# Side-chain swaps in a minibinder for a DUF4388 protein

Our target is a DUF4388 domain-containing protein from Cyanobacteriota.

Target sequence: MKQENELPFGSDILADLQRGKLMIVNARKRNGLILYKDFHAEFAGPGSAVGGSFDMACQRVLPVGNFSLLEPESDEDRQKAYLIRRQWIRFTKQVTDEPQPIQRAQKILTQFEAFFDAQTVAQMPDEAFARLVGVLPQTVHMVRRSGGDSDGSRR

Starting minibinder: MSRRERLEKEIREAYEELLKAAEENPYLKALILFAFGFEEPNAEVLDEETLDLLEEVVESYSEGGEELLEAFRKFRRAYRRARRRRRR

Folding the sequences together gives this model.
């Protein structure tokens, strides 16, 4: 389906979020947006609303995958996108229910790699995953190195 | 075909049916793909808490689409059959 309301890639996403503009992550692409906030981050997966009053405090963004944003075309589009954003938040929170930081990092890395691919995940900074699941970036670093034991780390 | 191979085939077929049933709801399809991996689910990776959440989400978005919920429950039954072989 052609997405005629698609926003151009490279637009000033952060400025738009900070003004409270509401946008939608394209549901038909393997993509998403990492939204950095004060002490954590959120993943807005396909179909998610981003922006509005809740994302005005966003400090940094990281597009992931074949990233594409749409402008909502109706109030129905907005309401559906808000509901979808809430499901991605609930799903991510369930990943963080694991009490062990190493296992949280392992789980989120595995899910991102499965959904996107290894190349996409390799390009994402440790900090992004650390903020998503409430661990230190060093924890993510250690898990990534252990998962790639056969690849020969730079050590 | 061994019992293990039959169960794995059942899970794969049920997953394919689930993704086909979700085709007209791209938002739910994307969430399912993210939760289970893009290509093939592994019964040893999934847990009941994740499946509970996904079933709730599927129910919330099944607007008269009982086929999607039925496909999800069929997948869940296949998952549970695979898990039963490892009783403690």
């Amino acid at each position: 389906m052609k997405q005629e309301n698609e926003l151009p890639f490279g637009s000033d996403i952060l400025a738009d979020l900070q003004r409270g503009k509401l946008m939608i992550v394209n549901a038909r692409k393997r993509n998403g947006l990492i939204l950095y906030k004060d002490f954590h981050a959120e993943f807005a997966g396909p179909g998610s609303a981003v922006g509005g009053s809740f994302d005005m405090a966003c400090q940094r963004v990281l597009p992931v995958g074949n990233f594409s944003l749409l402008e909502p075309e109706s109030d129905e589009d907005r309401q559906k996108a808000y509901l979808i954003r809430r499901q991605w938040i609930r799903f991510t929170k369930q990943v963080t229910d694991e009490p062990q930081p190493i296992q949280r990092a392992q789980k989120i890395l595995t899910q991102f790699e499965a959904f996107f691919d290894a190349q996409t995940v390799a390009q994402m900074p440790d900090e992004a995953f650390a903020r998503l699941v409430g661990v230190l970036p060093q924890t993510v670093h250690m898990v990534r190195r252990s998962g790639g034991d056969s690849d020969g780390s730079r050590r | 075909m061994s019992r293990r191979e039959r169960l794995e085939k059942e899970i794969r077929e049920a997953y394919e049916e689930l993704l086909k049933a979700a085709e007209e709801n791209p938002y739910l399809k994307a969430l399912i793909l993210f939760a289970f991996g893009f290509e093939e689910p592994n019964a040893e990776v999934l847990d009941e808490e994740t499946l509970d959440l996904l079933e709730e989400v599927v129910e919330s978005y099944s607007e008269g689409g009982e086929e999607l919920l039925e496909a999800f429950r069929k997948f869940r039954r296949a998952y549970r059959r695979a898990r039963r072989r490892r009783r403690r």

Every structure and every change in binding here is a computed prediction, with nothing measured.

## Lysine in place of Glu56, phenylalanine in place of Tyr61

Our first trial makes these two swaps in the starting binder, our baseline, and together they are predicted to be very harmful. No reliable bound structure emerges. In the baseline, Glu56 forms a salt bridge with the target's Arg90, while Tyr61 only grazes the target's Leu83, Ile84 and Gln87. Lysine would face arginine with a like charge, a plausible problem, but we cannot separate the swaps.

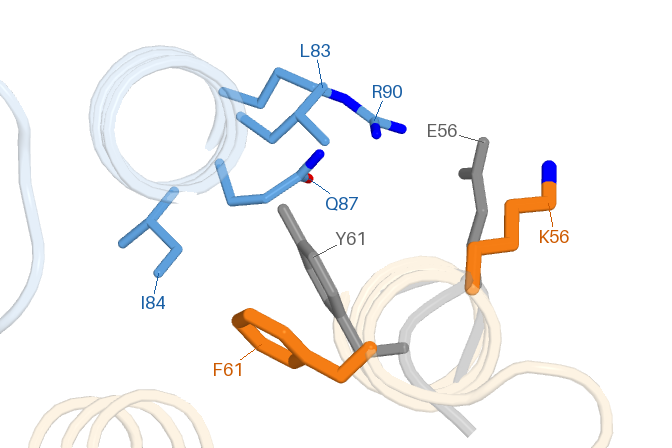
Lysine in place of Glu56 and phenylalanine in place of Tyr61, overlaid on the baseline pose near Leu83, Ile84, Gln87 and Arg90, with old side chains gray, new ones orange and target residues blue. Dashes in these pictures mark polar contacts in a single prediction; the description keeps to bonds found in a majority of the models.

## Proline in place of Ala30

This swap in the binder's second helix is predicted to be harmless, though it brings no gain. Proline rests against the target's Pro46 as alanine does, while the binder's Pro26 loses touch with the target's Ala27. A compact side chain seems acceptable here. We keep alanine.

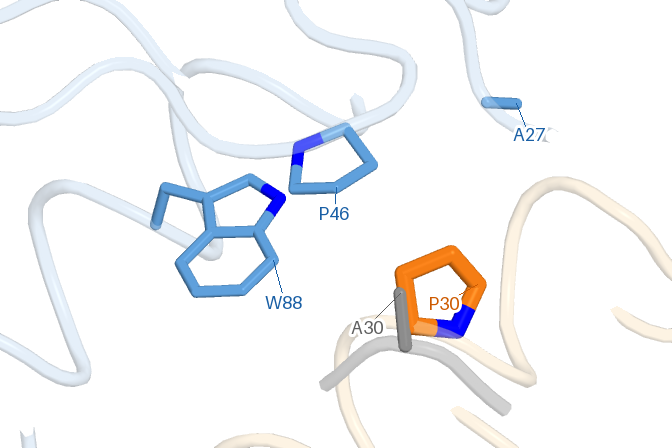
Proline in place of Ala30, with the target's Ala27, Pro46 and Trp88.

## Arginine in place of Phe34, phenylalanine in place of Tyr61

The pair is predicted to be severely harmful, leaving the binder's placement uncertain. Look at what surrounds Phe34, on the second helix: the target's Phe43, Trp88, Gln111, Phe112 and Phe115. Burying a charge in that largely aromatic pocket is probably costly, although the swap at 61 could also contribute.

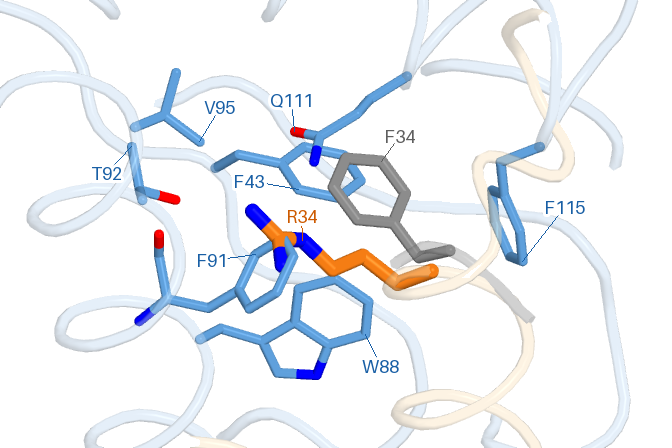
Arginine in place of Phe34, overlaid on the baseline pose among target residues including Phe43, Trp88 and Phe115.

## Isoleucine in place of Leu31, histidine in place of Phe34

These swaps are predicted to be very harmful, and we get no dependable pose. The binder's Leu31 lies against the target's Trp88 and Phe91. Isoleucine branches closer to the backbone, and histidine offers the pocket a smaller, more polar ring. Either could spoil the fit.

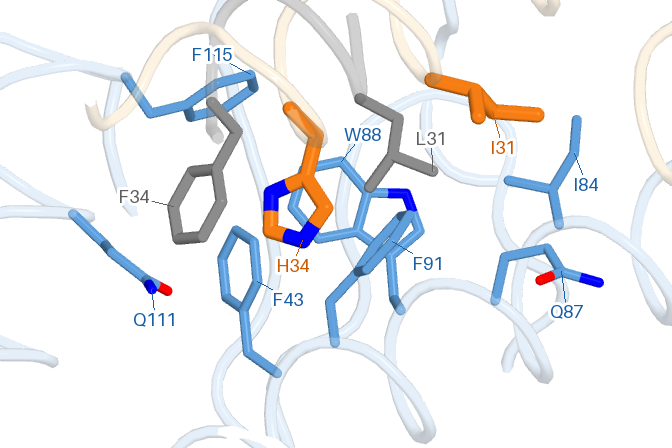
Isoleucine in place of Leu31 and histidine in place of Phe34, near the target's Phe43, Trp88, Phe91 and Phe115.

## Glutamine in place of Phe34

Now we change position 34 alone, and glutamine is predicted to be highly harmful. With no trustworthy complex to inspect, we infer that a flexible, polar amide cannot replace a flat, nonpolar ring among the target's aromatics.

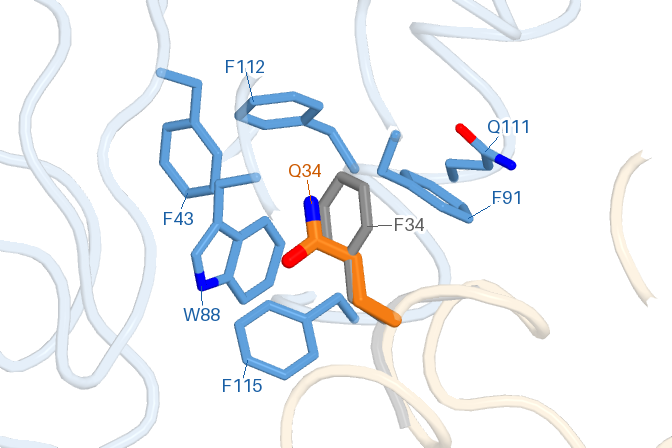
Glutamine in place of Phe34, overlaid on the baseline pose among the target's Phe43, Trp88, Phe112 and Phe115.

## Tyrosine in place of Phe34

Tyrosine, too, is predicted to be very harmful, and the pose is again uncertain. Notice that we have kept the ring and added only a hydroxyl. The target's pocket may lack room for it, or a partner to hydrogen-bond with it.

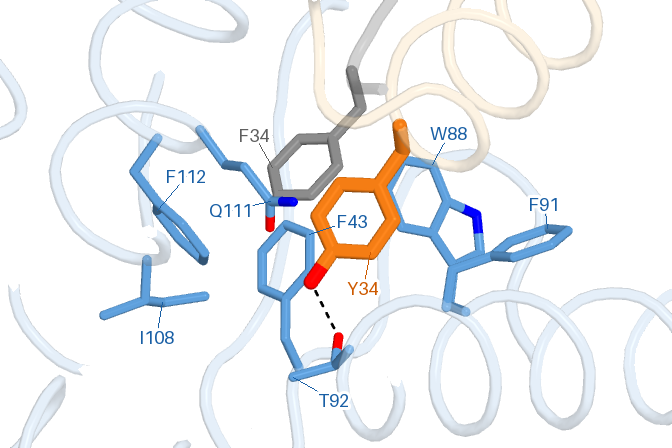
Tyrosine in place of Phe34, with target residues including Phe43, Trp88, Ile108 and Phe112.

## Isoleucine in place of Ala30, asparagine in place of Glu49

This trial's swaps are predicted to be strongly harmful, with no convincing bound arrangement. Isoleucine may crowd the target's Pro46, where alanine and proline both fit. Glu49, on the binder's third helix, hydrogen-bonds to the target's Gln94 through its backbone. Asparagine could keep that bond in principle, but it favors helices less. We cannot assign the blame.

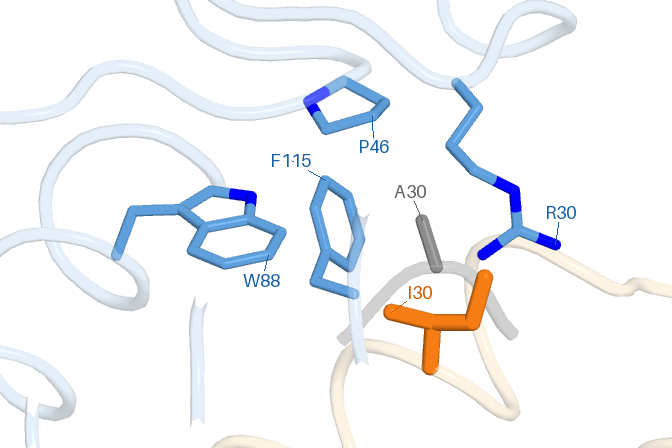
Isoleucine in place of Ala30, beside the target's Arg30, Pro46, Trp88 and Phe115.

## Isoleucine in place of Leu53

Isoleucine here is predicted to be harmful, and the binder no longer docks with confidence. Leu53 reaches from the third helix to the target's Arg90 and Phe91. Since the two side chains are isomers, shape is the likely issue: earlier branching may suit both the helix and this surface less well.

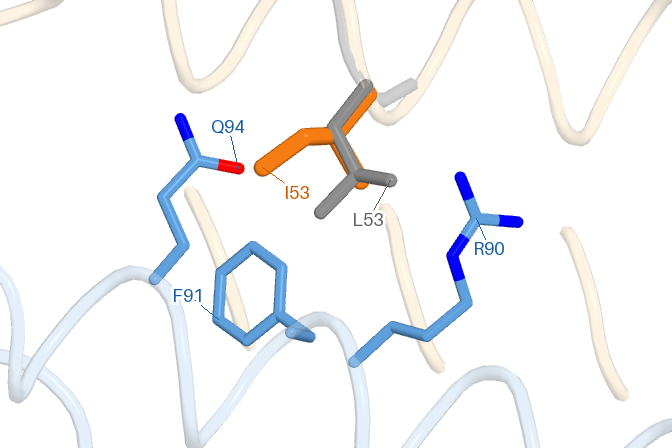
Isoleucine in place of Leu53, overlaid on the baseline pose by the target's Arg90, Phe91 and Gln94.

## Methionine in place of Phe34, alanine in place of Leu53

Together these are predicted to be harmful, and the pose is unresolved. Methionine is nonpolar but brings no ring to the target's pocket, and alanine is probably too short to cover the target's Arg90 and Phe91. The setback is smaller than with the earlier swaps at 34, hinting that the pocket tolerates a nonpolar substitute better.

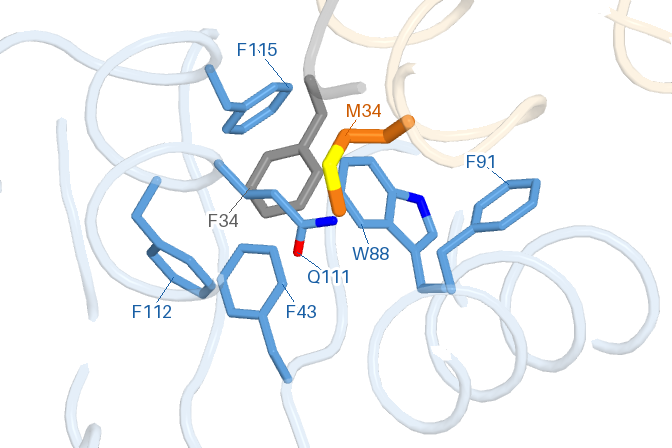
Methionine in place of Phe34, among the target's Phe43, Trp88, Phe112 and Phe115.

## Serine in place of Glu56

On its own, serine is predicted to be harmful, giving no firm placement. It has neither glutamate's charge nor its reach, so the salt bridge to the target's Arg90 is presumably worth having. Serine's weaker preference for helices may add to the cost.

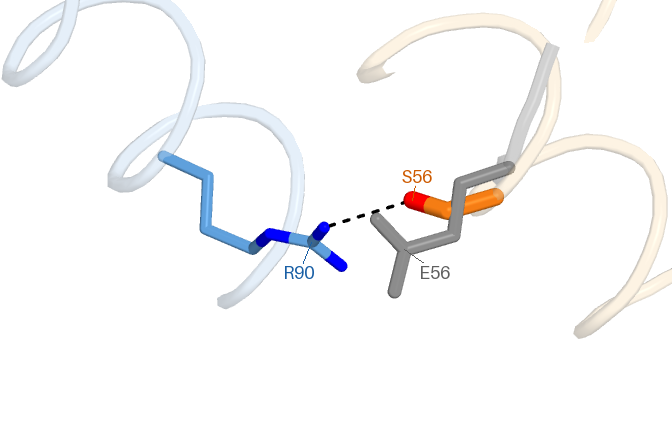
Serine in place of Glu56, with the target's Arg90.

## Arginine in place of Ala30, methionine in place of Glu56

The combination is predicted to be very harmful, and no credible complex forms. Arginine puts bulk and positive charge by the target's Pro46, near a target loop carrying Arg28 and Arg30. Methionine cannot form the salt bridge with the target's Arg90. Either swap, or both, may be responsible.

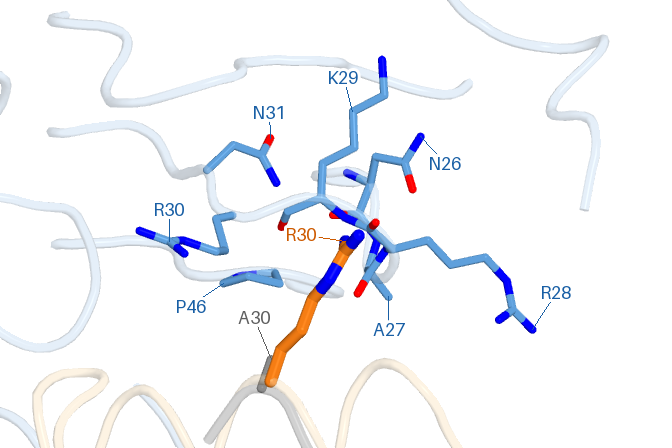
Arginine in place of Ala30, overlaid on the baseline pose near target residues including Arg28, Arg30 and Pro46.

## Valine in place of Leu31, aspartate in place of Glu56

Shortening both side chains is predicted to be harmful, with the pose left in doubt. Valine may fall short of the target's Trp88 and Phe91, and aspartate, though still negative, may not reach the target's Arg90. We still have the starting design as our baseline.

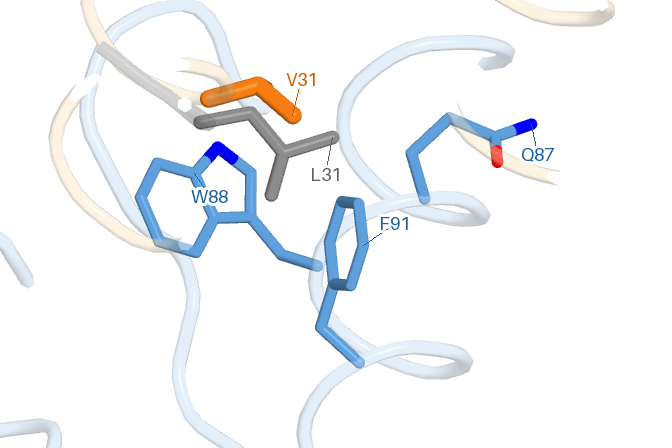
Valine in place of Leu31, by the target's Gln87, Trp88 and Phe91.

## Methionine in place of Leu31, arginine in place of Glu49

These swaps are predicted to be very helpful. Where leucine meets the target's Trp88 and Phe91, methionine meets Gln87 and Trp88, its unbranched chain perhaps adapting better to that helix. Arginine keeps the backbone hydrogen bond to the target's Gln94 and adds a salt bridge with the target's Asp97, which glutamate would tend to repel. We cannot divide the credit, and both swaps enter the baseline.

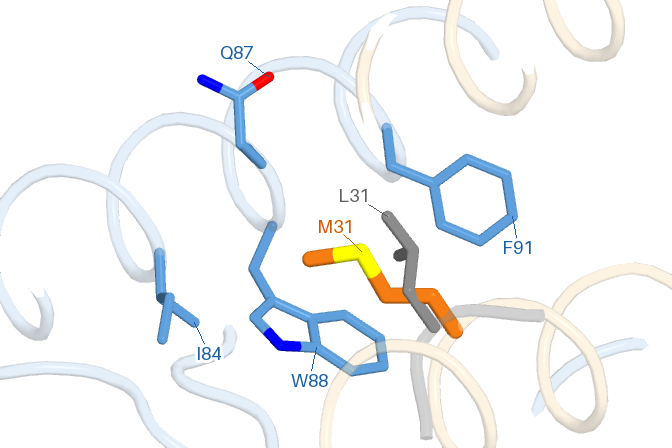
Methionine in place of Leu31, with the target's Ile84, Gln87, Trp88 and Phe91.

## Glycine in place of Phe38, methionine in place of Leu54

Against the new baseline, this pair is predicted to be helpful. Phe38, in a binder loop, leans on the target's Arg30 and Phe115, whereas glycine merely brushes Ala114. But the binder's Glu39 gains a salt bridge with the target's Arg30, perhaps because the loop has more freedom. On the third helix, methionine contacts the target's Phe91 just as leucine does. Neither swap is isolated, and we carry both forward.

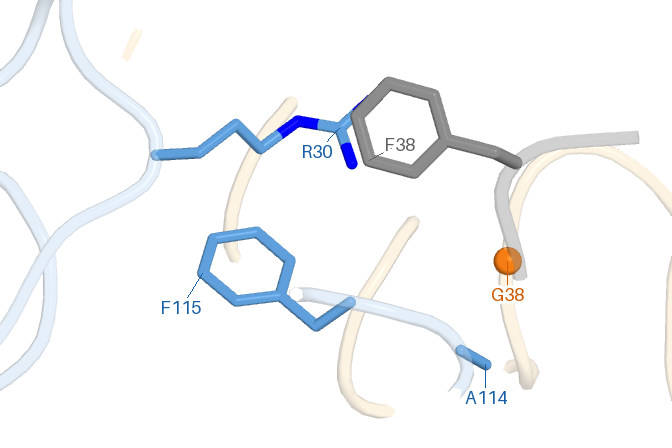
Glycine in place of Phe38, near the target's Arg30, Ala114 and Phe115.

## Phenylalanine in place of Tyr61

Made alone, this swap is predicted to be helpful. The baseline's tyrosine has no lasting contact with the target, while phenylalanine settles against the target's Leu83, Ile84 and Gln87. Losing the hydroxyl probably suits this largely nonpolar patch. That suggests the partner swaps caused the trouble in the first and third trials, although the baseline has since changed. Phe61 stays.

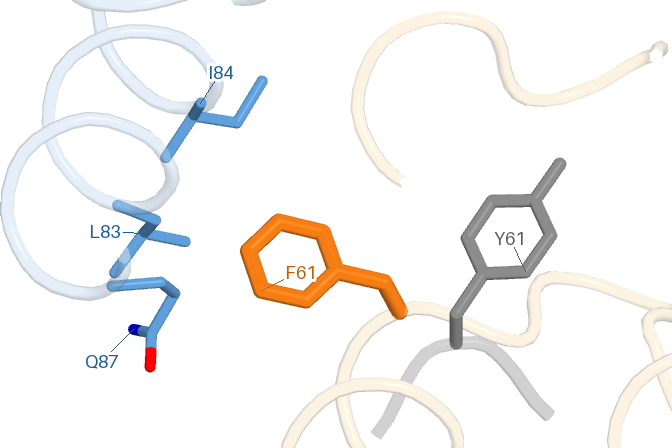
Phenylalanine in place of Tyr61, beside the target's Leu83, Ile84 and Gln87.

## Glutamine in place of Leu33

Glutamine at this second-helix position is predicted to be harmful. It still touches the target's Phe115, but the binder's Ala30, Val45 and Phe61 lose contact with the target's Trp88, Lys107 and Ile84, respectively. A polar group may sit less comfortably on that ring and shift the whole binder.

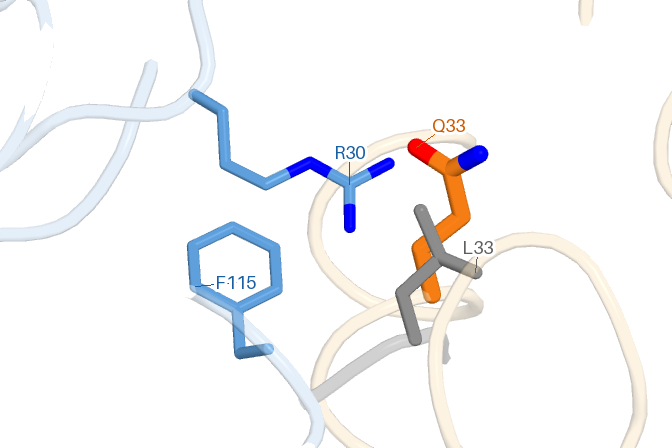
Glutamine in place of Leu33, with the target's Arg30 and Phe115.

## Tyrosine in place of Pro26, glutamate in place of Phe34

These swaps are predicted to be severely harmful, and the pose becomes unreliable. Pro26 nestles against the target's Ala27 and Arg28, where tyrosine might be too bulky. Given the other trials at 34, a negative charge in the aromatic pocket is the likelier cause, but we have no separate test.

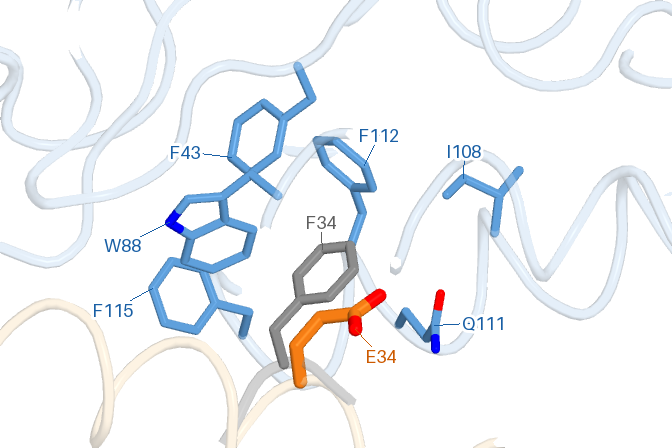
Glutamate in place of Phe34, overlaid on the baseline pose among target residues including Phe43, Trp88 and Phe112.

## Lysine in place of Ala35, aspartate in place of Phe61

This pair is predicted to be very harmful. Like alanine, lysine touches the target's Phe91, and it adds contact with Gln111 and hydrogen bonds to Gln94 and the Phe91 backbone. Aspartate, however, gives up the target's Leu83, Ile84 and Gln87. The binder's Ala30 and Val45 also part from the target's Trp88 and Gln111, and its Arg49 loses the backbone bond to Gln94. The new bonds apparently cannot offset these losses, though we cannot judge lysine alone.

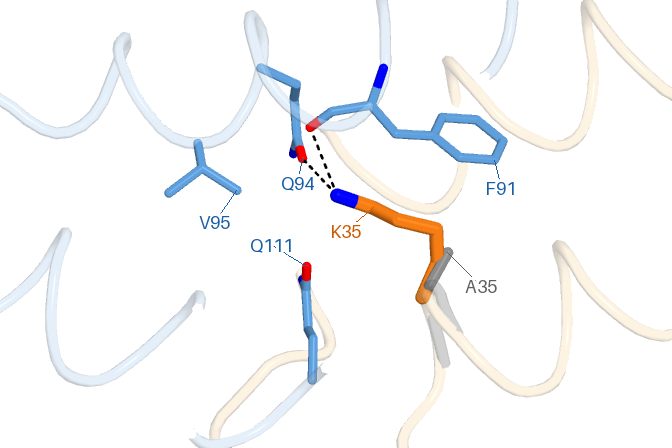
Lysine in place of Ala35, with the target's Phe91, Gln94, Val95 and Gln111.

## What this target wants from a binder

Our best design carries Met31, Gly38, Arg49, Met54 and Phe61. It has a confidently modelled interface and is predicted to bind far better than the start.

Final sequence: MSRRERLEKEIREAYEELLKAAEENPYLKAMILFAFGGEEPNAEVLDERTLDLMEEVVESFSEGGEELLEAFRKFRRAYRRARRRRRR

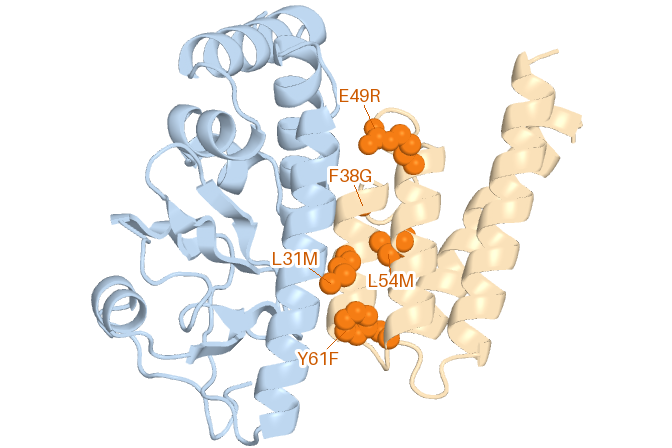
The final complex, with the target pale blue, the binder pale orange and side chains that differ from the start as orange spheres.

The predictions favor a nonpolar center built around the binder's Phe34, in the pocket lined by the target's Phe43, Trp88, Phe112 and Phe115. Around it they favor a compact residue at binder position 30, leucine at 33 against the target's Phe115, leucine at 53 against Arg90 and Phe91, and phenylalanine at 61 against Leu83 and Ile84. Methionines at 31 and 54 and glycine at 38 fit well, though each arrived with a partner swap.

At the rim they favor complementary charges: the binder's Glu56 for the target's Arg90, and Arg49 for Asp97. The final model also pairs the binder's Glu39, Asp47 and Glu63 with the target's Arg30, Lys107 and Lys80.

They argue against polar groups at binder positions 33, 34 and 61, even a single hydroxyl at the last two, against isoleucine at 53, and against giving up glutamate at 56. Bulk at 30 and early branching at 31 look risky too, on the weaker evidence of paired swaps.